# Designing a minibinder for a Sphingobacterium MepB family protein

The target is a MepB family protein from Sphingobacterium.

Target sequence: MEAQLYFLNDRLVEVFGIGISDIQVENEAKDYSGCHFKIGDLQFKYRKAKVTPKKIGQFVALWKRNAAGKTEPYHIDDPFDFYIVETQYGDQSGCFIFSKSVLVEREILSKENSEGKRGFRVYPIWDTPDNKQAIMTKNWQVRFFHRIEGSSNQINPHSLNTI

Starting binder: ERERERLRRQIRRKEEIIRRLREEMRAVAALIAALSSSSSSSSSSGRAALSALRGIMFVLALQEAIAKERLRRLEEKLRQ

Predicted starting complex, target first:
């Protein structure tokens, strides 16, 4: 399990009183540290995006296998509520929190007569794309992005919440 | 029509939760901005405080995302 998920769980338990449960590794998404889990009755998918050579931004895969064994995008009817994409580059770290409805709106998930995507690029705040398509993509994505200073920090977040 | 009135009360409650979460998020964002602009942000205690505030912001953001999705589902039910 990625260290960032353990860090998130510790903060969730301290603030919500409810942590992450039912964590299951997704063997076919191991290149992206893929897993799914629950918070309460809500179902989450998690991936860590990859930095790719010579391209601004990071890539993440989001696909499943159909009955014929071939890959296909996830569908609006598939049983998850949120998709968390962690990004990291050097000392910079952060996560996107995408709801299913956002993924449908942006045509990442399949619906009726619209096929989604098997993967897509994400642009954390530190990545500055220089072409129009990528800039437009970053513009809608940044609203869902949140910095995380992952870490072996010495200060307990709980002591700060009590002040 | 008692059920529709129940849904409207639940919607108002979720809207209030979201409003309060956004107030808290704005306050934490202001603290992050103030700490980030100070010279103490490079010290070990300043870096740790900034990390803790960003962790709090992420949890608040997750709470808001969850509340917004539950609100959307309630609104969809009311339209049925």
């Amino acid at each position: 399990m990625e260290a960032q998920l353990y860090f998130l769980n510790d903060r969730l338990v301290e603030v919500f009183g409810i942590g992450i449960s039912d964590i299951q590794v997704e063997n076919e998404a191991k290149d992206y540290s893929g897993c799914h889990f629950k918070i309460g009755d809500l179902q989450f998918k998690y991936r860590k995006a990859k930095v790719t050579p010579k391209k601004i931004g990071q890539f993440v895969a989001l696909w499943k296998r159909n009955a014929a064994g071939k890959t296909e995008p996830y569908h609006i009817d598939d049983p998850f509520d949120f998709y968390i994409v962690e990004t990291q580059y050097g000392d910079q770290s952060g996560c996107f929190i995408f709801s299913k409805s956002v993924l449908v709106e942006r045509e990442i998930l399949s619906k009726e007569n619209s096929e989604g995507k098997r993967g897509f690029r994400v642009y954390p705040i530190w990545d500055t794309p220089d072409n129009k398509q990528a800039i437009m993509t970053k513009n809608w994505q940044v609203r869902f992005f949140h910095r995380i200073e992952g870490s072996s920090n010495q200060i307990n977040p709980h002591s700060l919440n009590t002040i | 029509e008692r059920e529709r009135e129940r849904l409207r009360r639940q919607i108002r409650r979720k809207e209030e939760i979201i409003r309060r979460l956004r107030e808290e998020m704005r306050a934490v964002a202001a603290l992050i901005a103030a700490l980030s602009s100070s010279s103490s942000s490079s010290s070990s205690s300043g870096r740790a405080a900034l990390s803790a505030l960003r962790g709090i912001m992420f949890v608040l953001a997750l709470q808001e995302a969850i509340a917004k999705e539950r609100l959307r589902r309630l609104e969809e039910k009311l339209r049925q």

All structures and binding effects described here are computed predictions, not laboratory measurements.

## L62R/E69N

In the binder's second helix, L62 rests against target L12, F44 and I97, while E69 touches target F82. Does L62R/E69N help or hurt?

It hurts predicted binding badly, leaving no reliable placement. Burying a charge among hydrophobic side chains is probably costly, though either mutation could contribute.

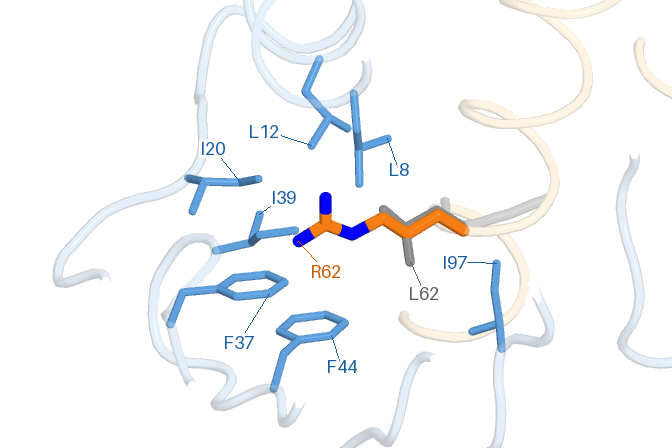
L62R overlaid on the earlier pose near target L12, F44 and I97, with the old side chain gray, the new one orange and target residues blue. Only one of the repeated predictions is pictured each time, with dashes for its possible hydrogen bonds; the description keeps to bonds found in a majority of the models.

## F58Q/R72H

Binder F58 nestles among target L8, C95, I97, H146 and I148, while R72 only grazes target S101. How does F58Q/R72H affect binding?

Very unfavourably: the prediction no longer settles on a complex. Losing the well-surrounded ring seems the likelier cause.

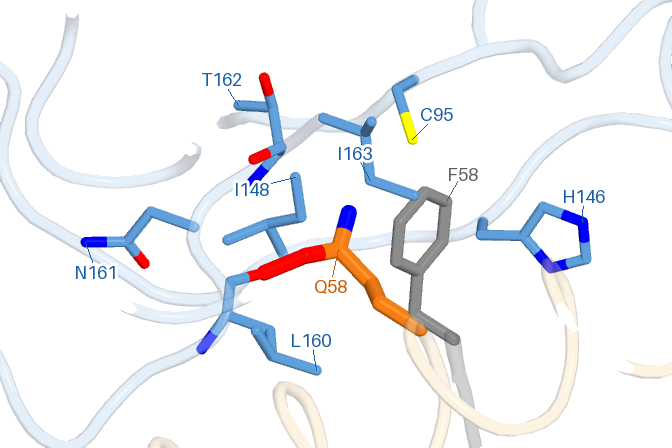
F58Q beside target C95, H146 and I148.

## L62Y

Binder L62 sits against target L12, F44 and I97. Does L62Y retain less affinity than the best design so far, the starting binder?

Yes, far less is predicted, and its placement is uncertain. Tyrosine's rigid ring and polar hydroxyl may fit poorly in a hydrophobic space that suits leucine.

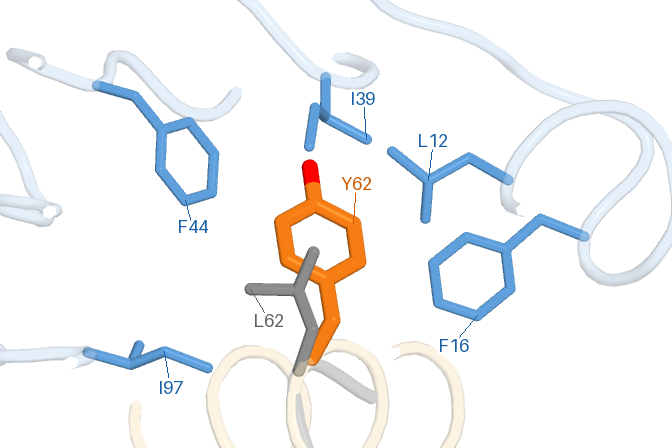
L62Y overlaid on the earlier pose near target L12, F44 and I97.

## F58N

Binder F58 fills the hollow around target C95, I97 and I148. Does F58N help or hurt?

It hurts severely in the prediction, with no dependable pose. A short, polar amide probably leaves much of the hollow empty.

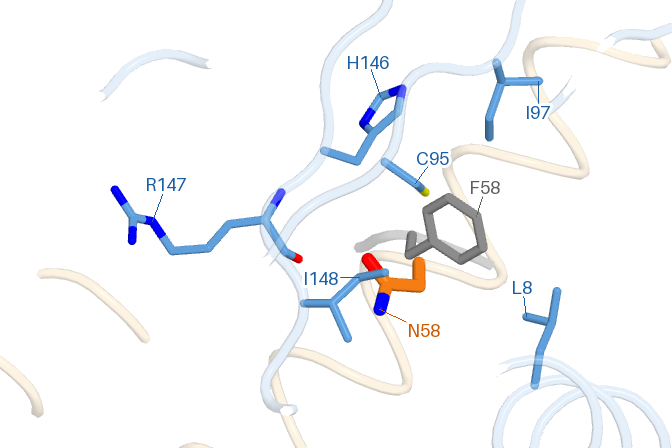
F58N among target C95, I97, H146 and I148.

## A65K

The small binder residue A65 touches target F82. What is the effect of A65K?

Unfavourable: predicted binding suffers and the docking becomes uncertain. Lysine's charged tip is probably unwelcome beside this nonpolar surface.

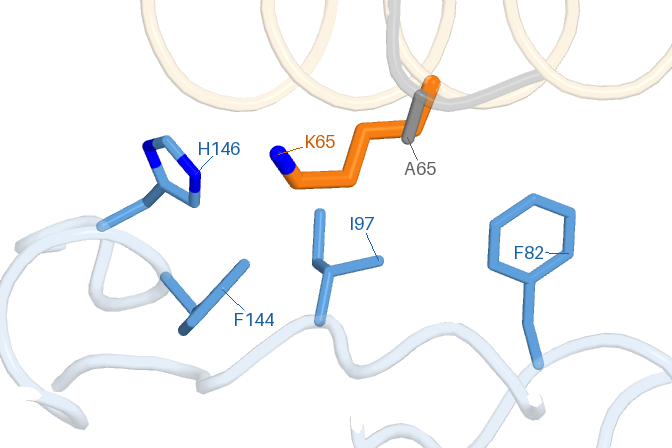
A65K near target F82 and I97.

## F58E/R73E

Binder F58 occupies the hollow by target C95 and I148, and R73 forms a salt bridge with target D81. Does F58E/R73E retain less affinity?

Yes, much less is expected, and no trustworthy pose emerges. One glutamate would enter hydrophobic surroundings and the other face a like charge, so both are suspects.

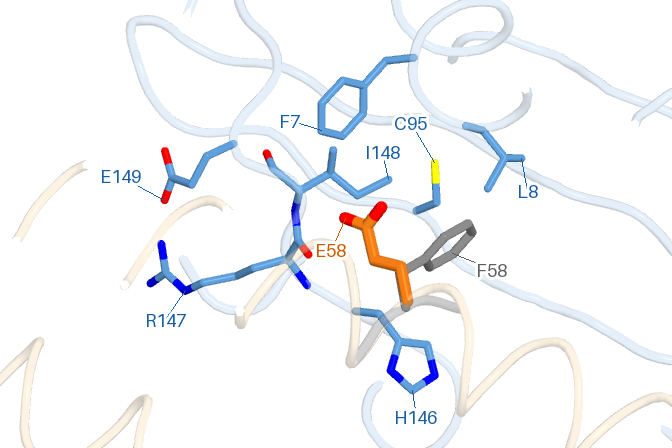
F58E overlaid on the earlier pose near target L8, C95 and I148.

## L62R

Binder L62 contacts target L12, F44 and I97. Does L62R, on its own, help or hurt?

It hurts predicted binding greatly, again without a credible placement. Arginine is therefore damaging even without E69N, presumably because its charge is hard to bury.

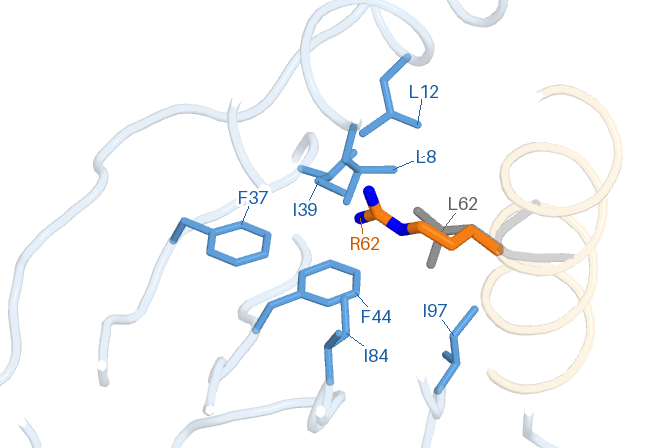
L62R overlaid on the earlier pose among target L12, F44 and I97.

## F58I/E69L

Binder F58 lies against target C95, I97 and their neighbours, and E69 against target F82. How does F58I/E69L affect binding?

Very unfavourably, with the modelled complex left unresolved. Isoleucine is hydrophobic but may be a poor substitute for a flat ring, although E69L could share the blame.

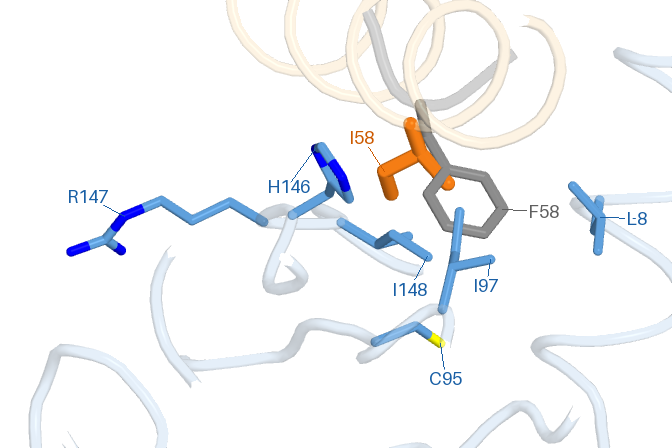
F58I among target L8, C95, I97 and I148.

## A48K/R70E

Binder A48 has no consistent target contact, while R70 pairs with target D41. Does A48K/R70E retain less affinity?

No, predicted affinity is about the same, and the starting binder stays. Neither new residue holds a steady contact. As the pose shifts, binder R54 loses its salt bridge to target E149 and binder L62 leaves target L12. Binder R22 and M25 reach the target's tail at L160, T162 and I163, perhaps compensating.

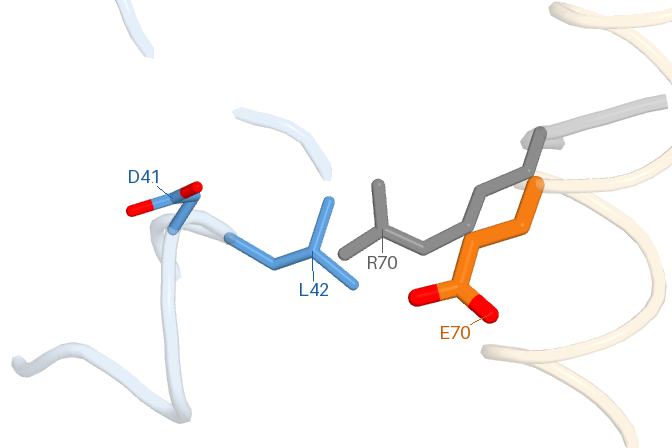
R70E near target D41 and L42.

## A65M/R79A

Binder A65 touches target F82, and R79 has no lasting partner on the target. Does A65M/R79A help or hurt?

It helps predicted binding and becomes the best design so far. Binder M65 reaches target I97 as well as F82, while A79 makes no steady contact. The pose shifts, bringing binder L21 against target F16 and breaking binder R54's salt bridge to target E149. Methionine offers reach without lysine's charge, a plausible explanation, though it is not tested alone.

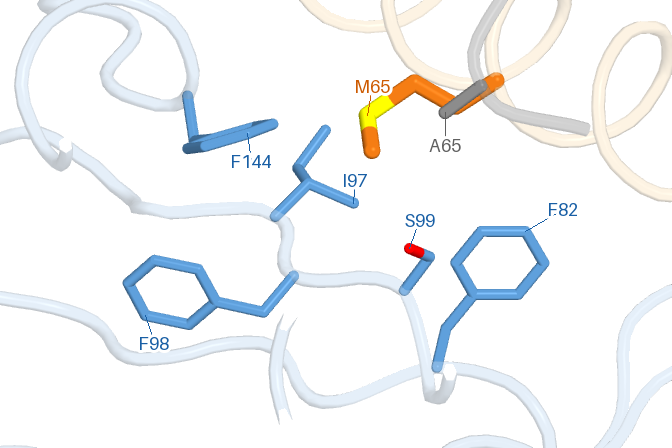
A65M beside target F82, I97 and S99.

## G55W

Binder G55 merely brushes target F7 and R11. What is the effect of G55W?

Favourable: predicted binding improves, and the variant is carried forward. The tryptophan spreads across target Q4, F7, L8, R11 and I148. Its broad ring probably covers surface that glycine leaves bare, and replacing glycine may also steady the helix.

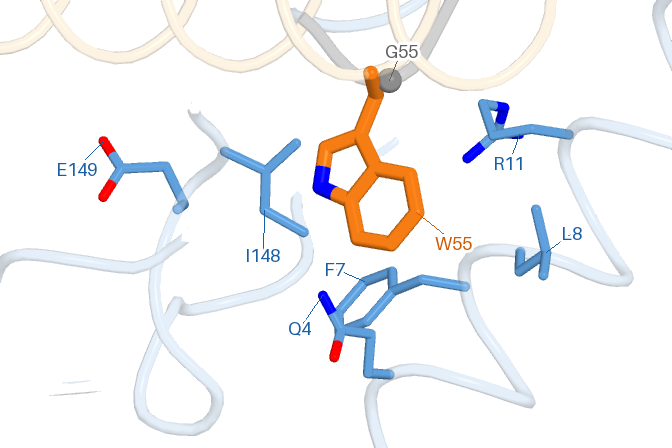
G55W among target Q4, F7, L8, R11 and I148.

## R54Y

Binder R54 leans on target R147 and I148, close to R147's positive charge. Does R54Y retain less affinity?

No, it is predicted to retain about the same, and is not kept. Tyrosine touches the same residues while nearby contacts reshuffle. Removing the like charge brings no clear gain, and the contacts do not show why.

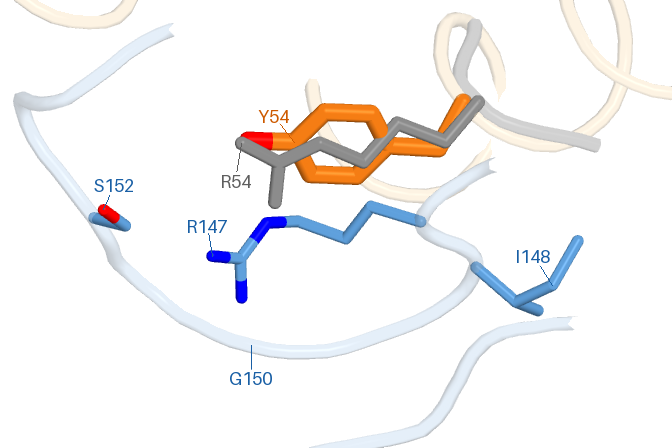
R54Y beside target R147 and I148.

## V59Q/L60I

Binder V59 meets target R11, L12 and F16, and L60 also touches that F16. Does V59Q/L60I help or hurt?

It hurts predicted binding. The pose shifts, binder Q59 keeps only target R11, and binder I60 has no steady contact. Weaker hydrophobic coverage of target L12 and F16 probably matters, but the mutations cannot be separated.

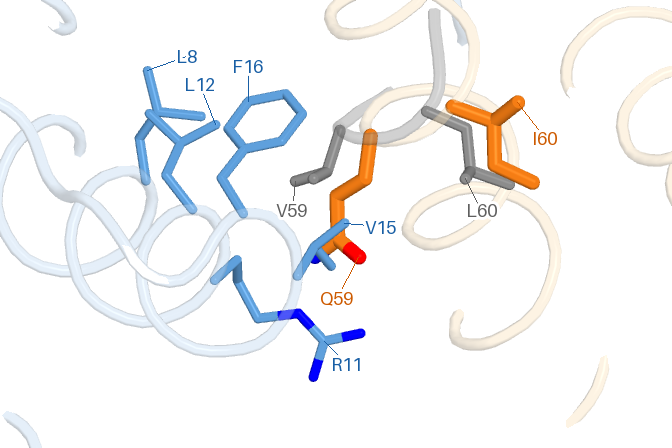
V59Q and L60I near target R11, L12 and F16.

## R54W/Q63L

Binder R54 lies against target R147 and I148, and Q63 touches target F16. How does R54W/Q63L affect binding?

Favourably: predicted binding improves, making this the best design so far. Binder W54 lies along target R147 and E149, while binder L63 covers target R11, L12 and F16.

The pose also shifts. In the binder's first helix, I17 meets target V15 and E24 forms a salt bridge with target R11. Binder S51 hydrogen-bonds to the backbone of target E149, while binder W55 leaves target F7 and L8. Leucine plausibly suits its hydrophobic neighbours better than glutamine, but neither mutation can take sole credit.

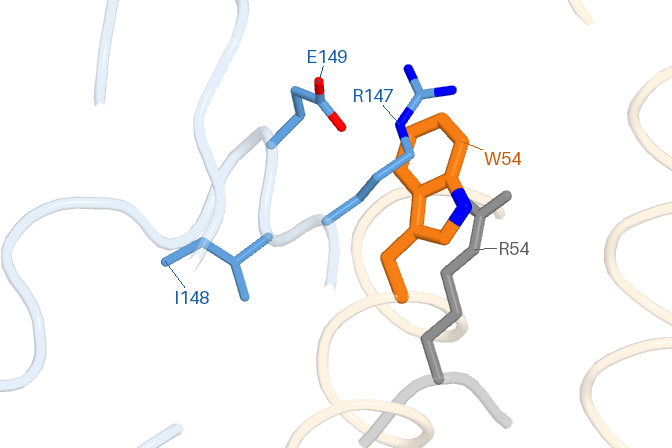
R54W beside target R147, I148 and E149.

## S51N/A61V

Binder S51 hydrogen-bonds to the backbone of target E149, and A61 touches target H146. Does S51N/A61V retain less affinity?

No, predicted affinity is essentially unchanged, and the variant is set aside. Binder N51 touches target E149 and bonds to the backbone of target G150 instead, while binder V61 still meets target H146. Similar contacts seem to replace the old ones.

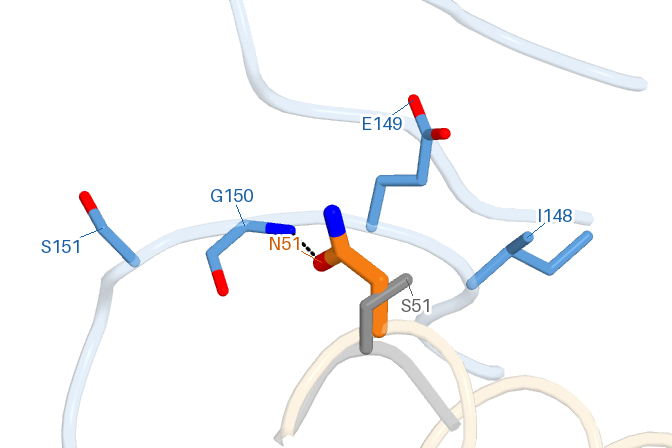
S51N near target E149 and G150.

## W55L/A61V

Binder W55 now hydrogen-bonds to the backbone of target Q4 and contacts target Q4, I148, S151 and Q154. Binder A61 touches target H146. Does W55L/A61V help or hurt?

It hurts predicted binding greatly. Binder L55 touches only target Q4, without the hydrogen bond, and binder F58 loses target I155. Binder V61 keeps target H146 and was tolerated alongside S51N, so suspicion falls on losing tryptophan.

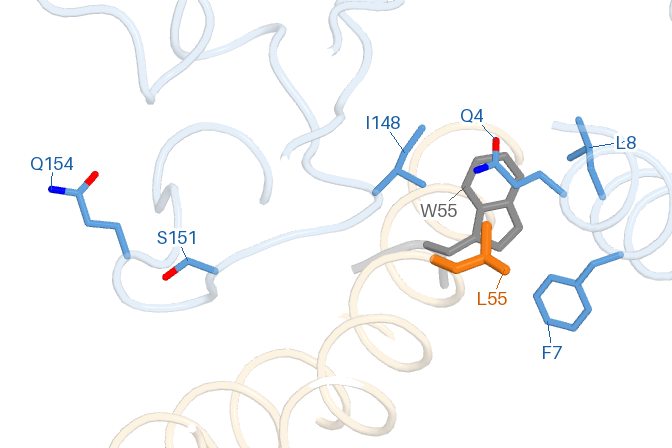
W55L near target Q4, I148, S151 and Q154.

## F58Y

Binder F58 now sits among target C95, I97, H146, I148 and I155. What is the effect of F58Y?

Strongly unfavourable: the prediction yields no convincing pose. Tyrosine adds only a hydroxyl, suggesting that this pocket lacks either room or a hydrogen-bond partner for it.

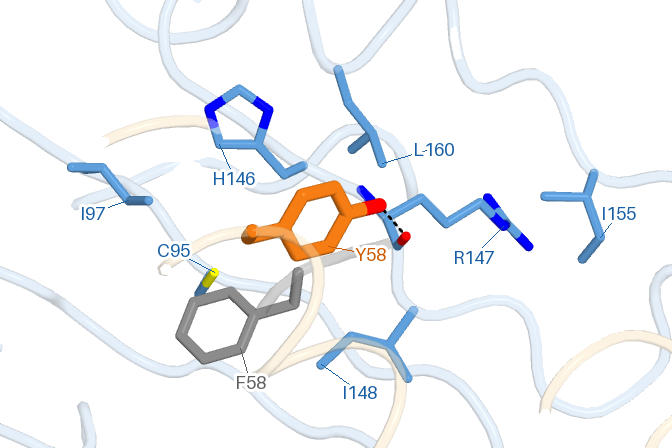
F58Y among target C95, I97, H146, I148 and I155.

## W55L

Binder W55 spans target Q4, I148, S151 and Q154 and bonds to Q4's backbone. Does W55L alone retain less affinity?

Yes, far less is predicted, and no secure placement remains. The loss needs no help from A61V. Leucine, like glycine, lacks tryptophan's broad surface and ring NH, which probably explains why both fare worse.

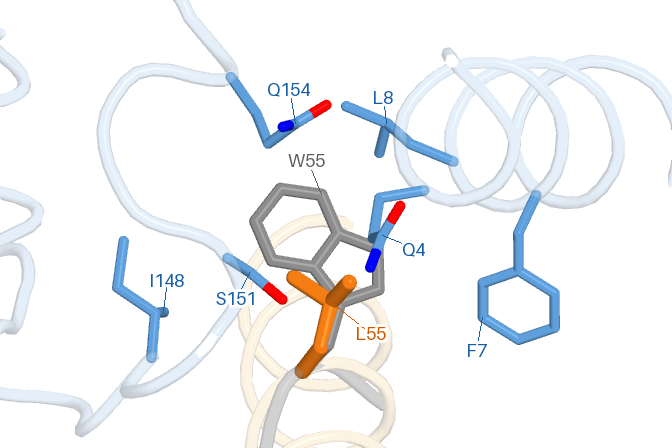
W55L overlaid on the earlier pose near target Q4, I148, S151 and Q154.

## The resulting design

The best design overall carries R54W/G55W/Q63L/A65M/R79A. It is predicted to bind far better than the starting binder, with a confidently modelled interface.

Its sequence: ERERERLRRQIRRKEEIIRRLREEMRAVAALIAALSSSSSSSSSSGRAALSALWWIMFVLALLEMIAKERLRRLEEKLAQ

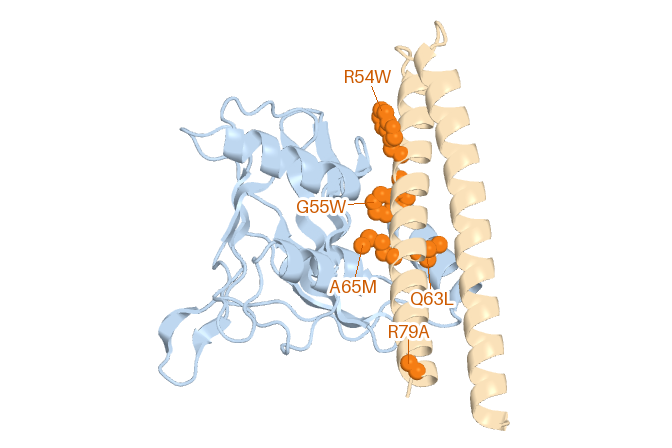
The whole final complex, with the target pale blue, the binder pale orange and side chains that differ from the start as orange spheres.

## What this target wants

The predictions favour a helix that presents a closely fitted hydrophobic face. Binder position 58 wants phenylalanine in the pocket around target C95, I97 and I148, and position 62 wants leucine against target F44 and I97. Position 55 wants tryptophan, reaching from target Q4 to Q154.

With less certainty, because the mutations come in pairs, the predictions favour methionine at binder position 65 beside target F82, tryptophan at 54 along target R147, and valine at 59 and leucine at 63 against the target helix bearing R11. Binder I66 extends the face to target L42 and F44, though it is never varied.

At the edges, binder E24 pairs with target R11, and binder R70 and R73 meet the acidic patch of target D41 and D81. The R70 bridge appears dispensable, at least in the starting design.

The predictions argue against polar or charged replacements at binder positions 58 and 62, even tyrosine, against lysine at 65, and against shrinking W55.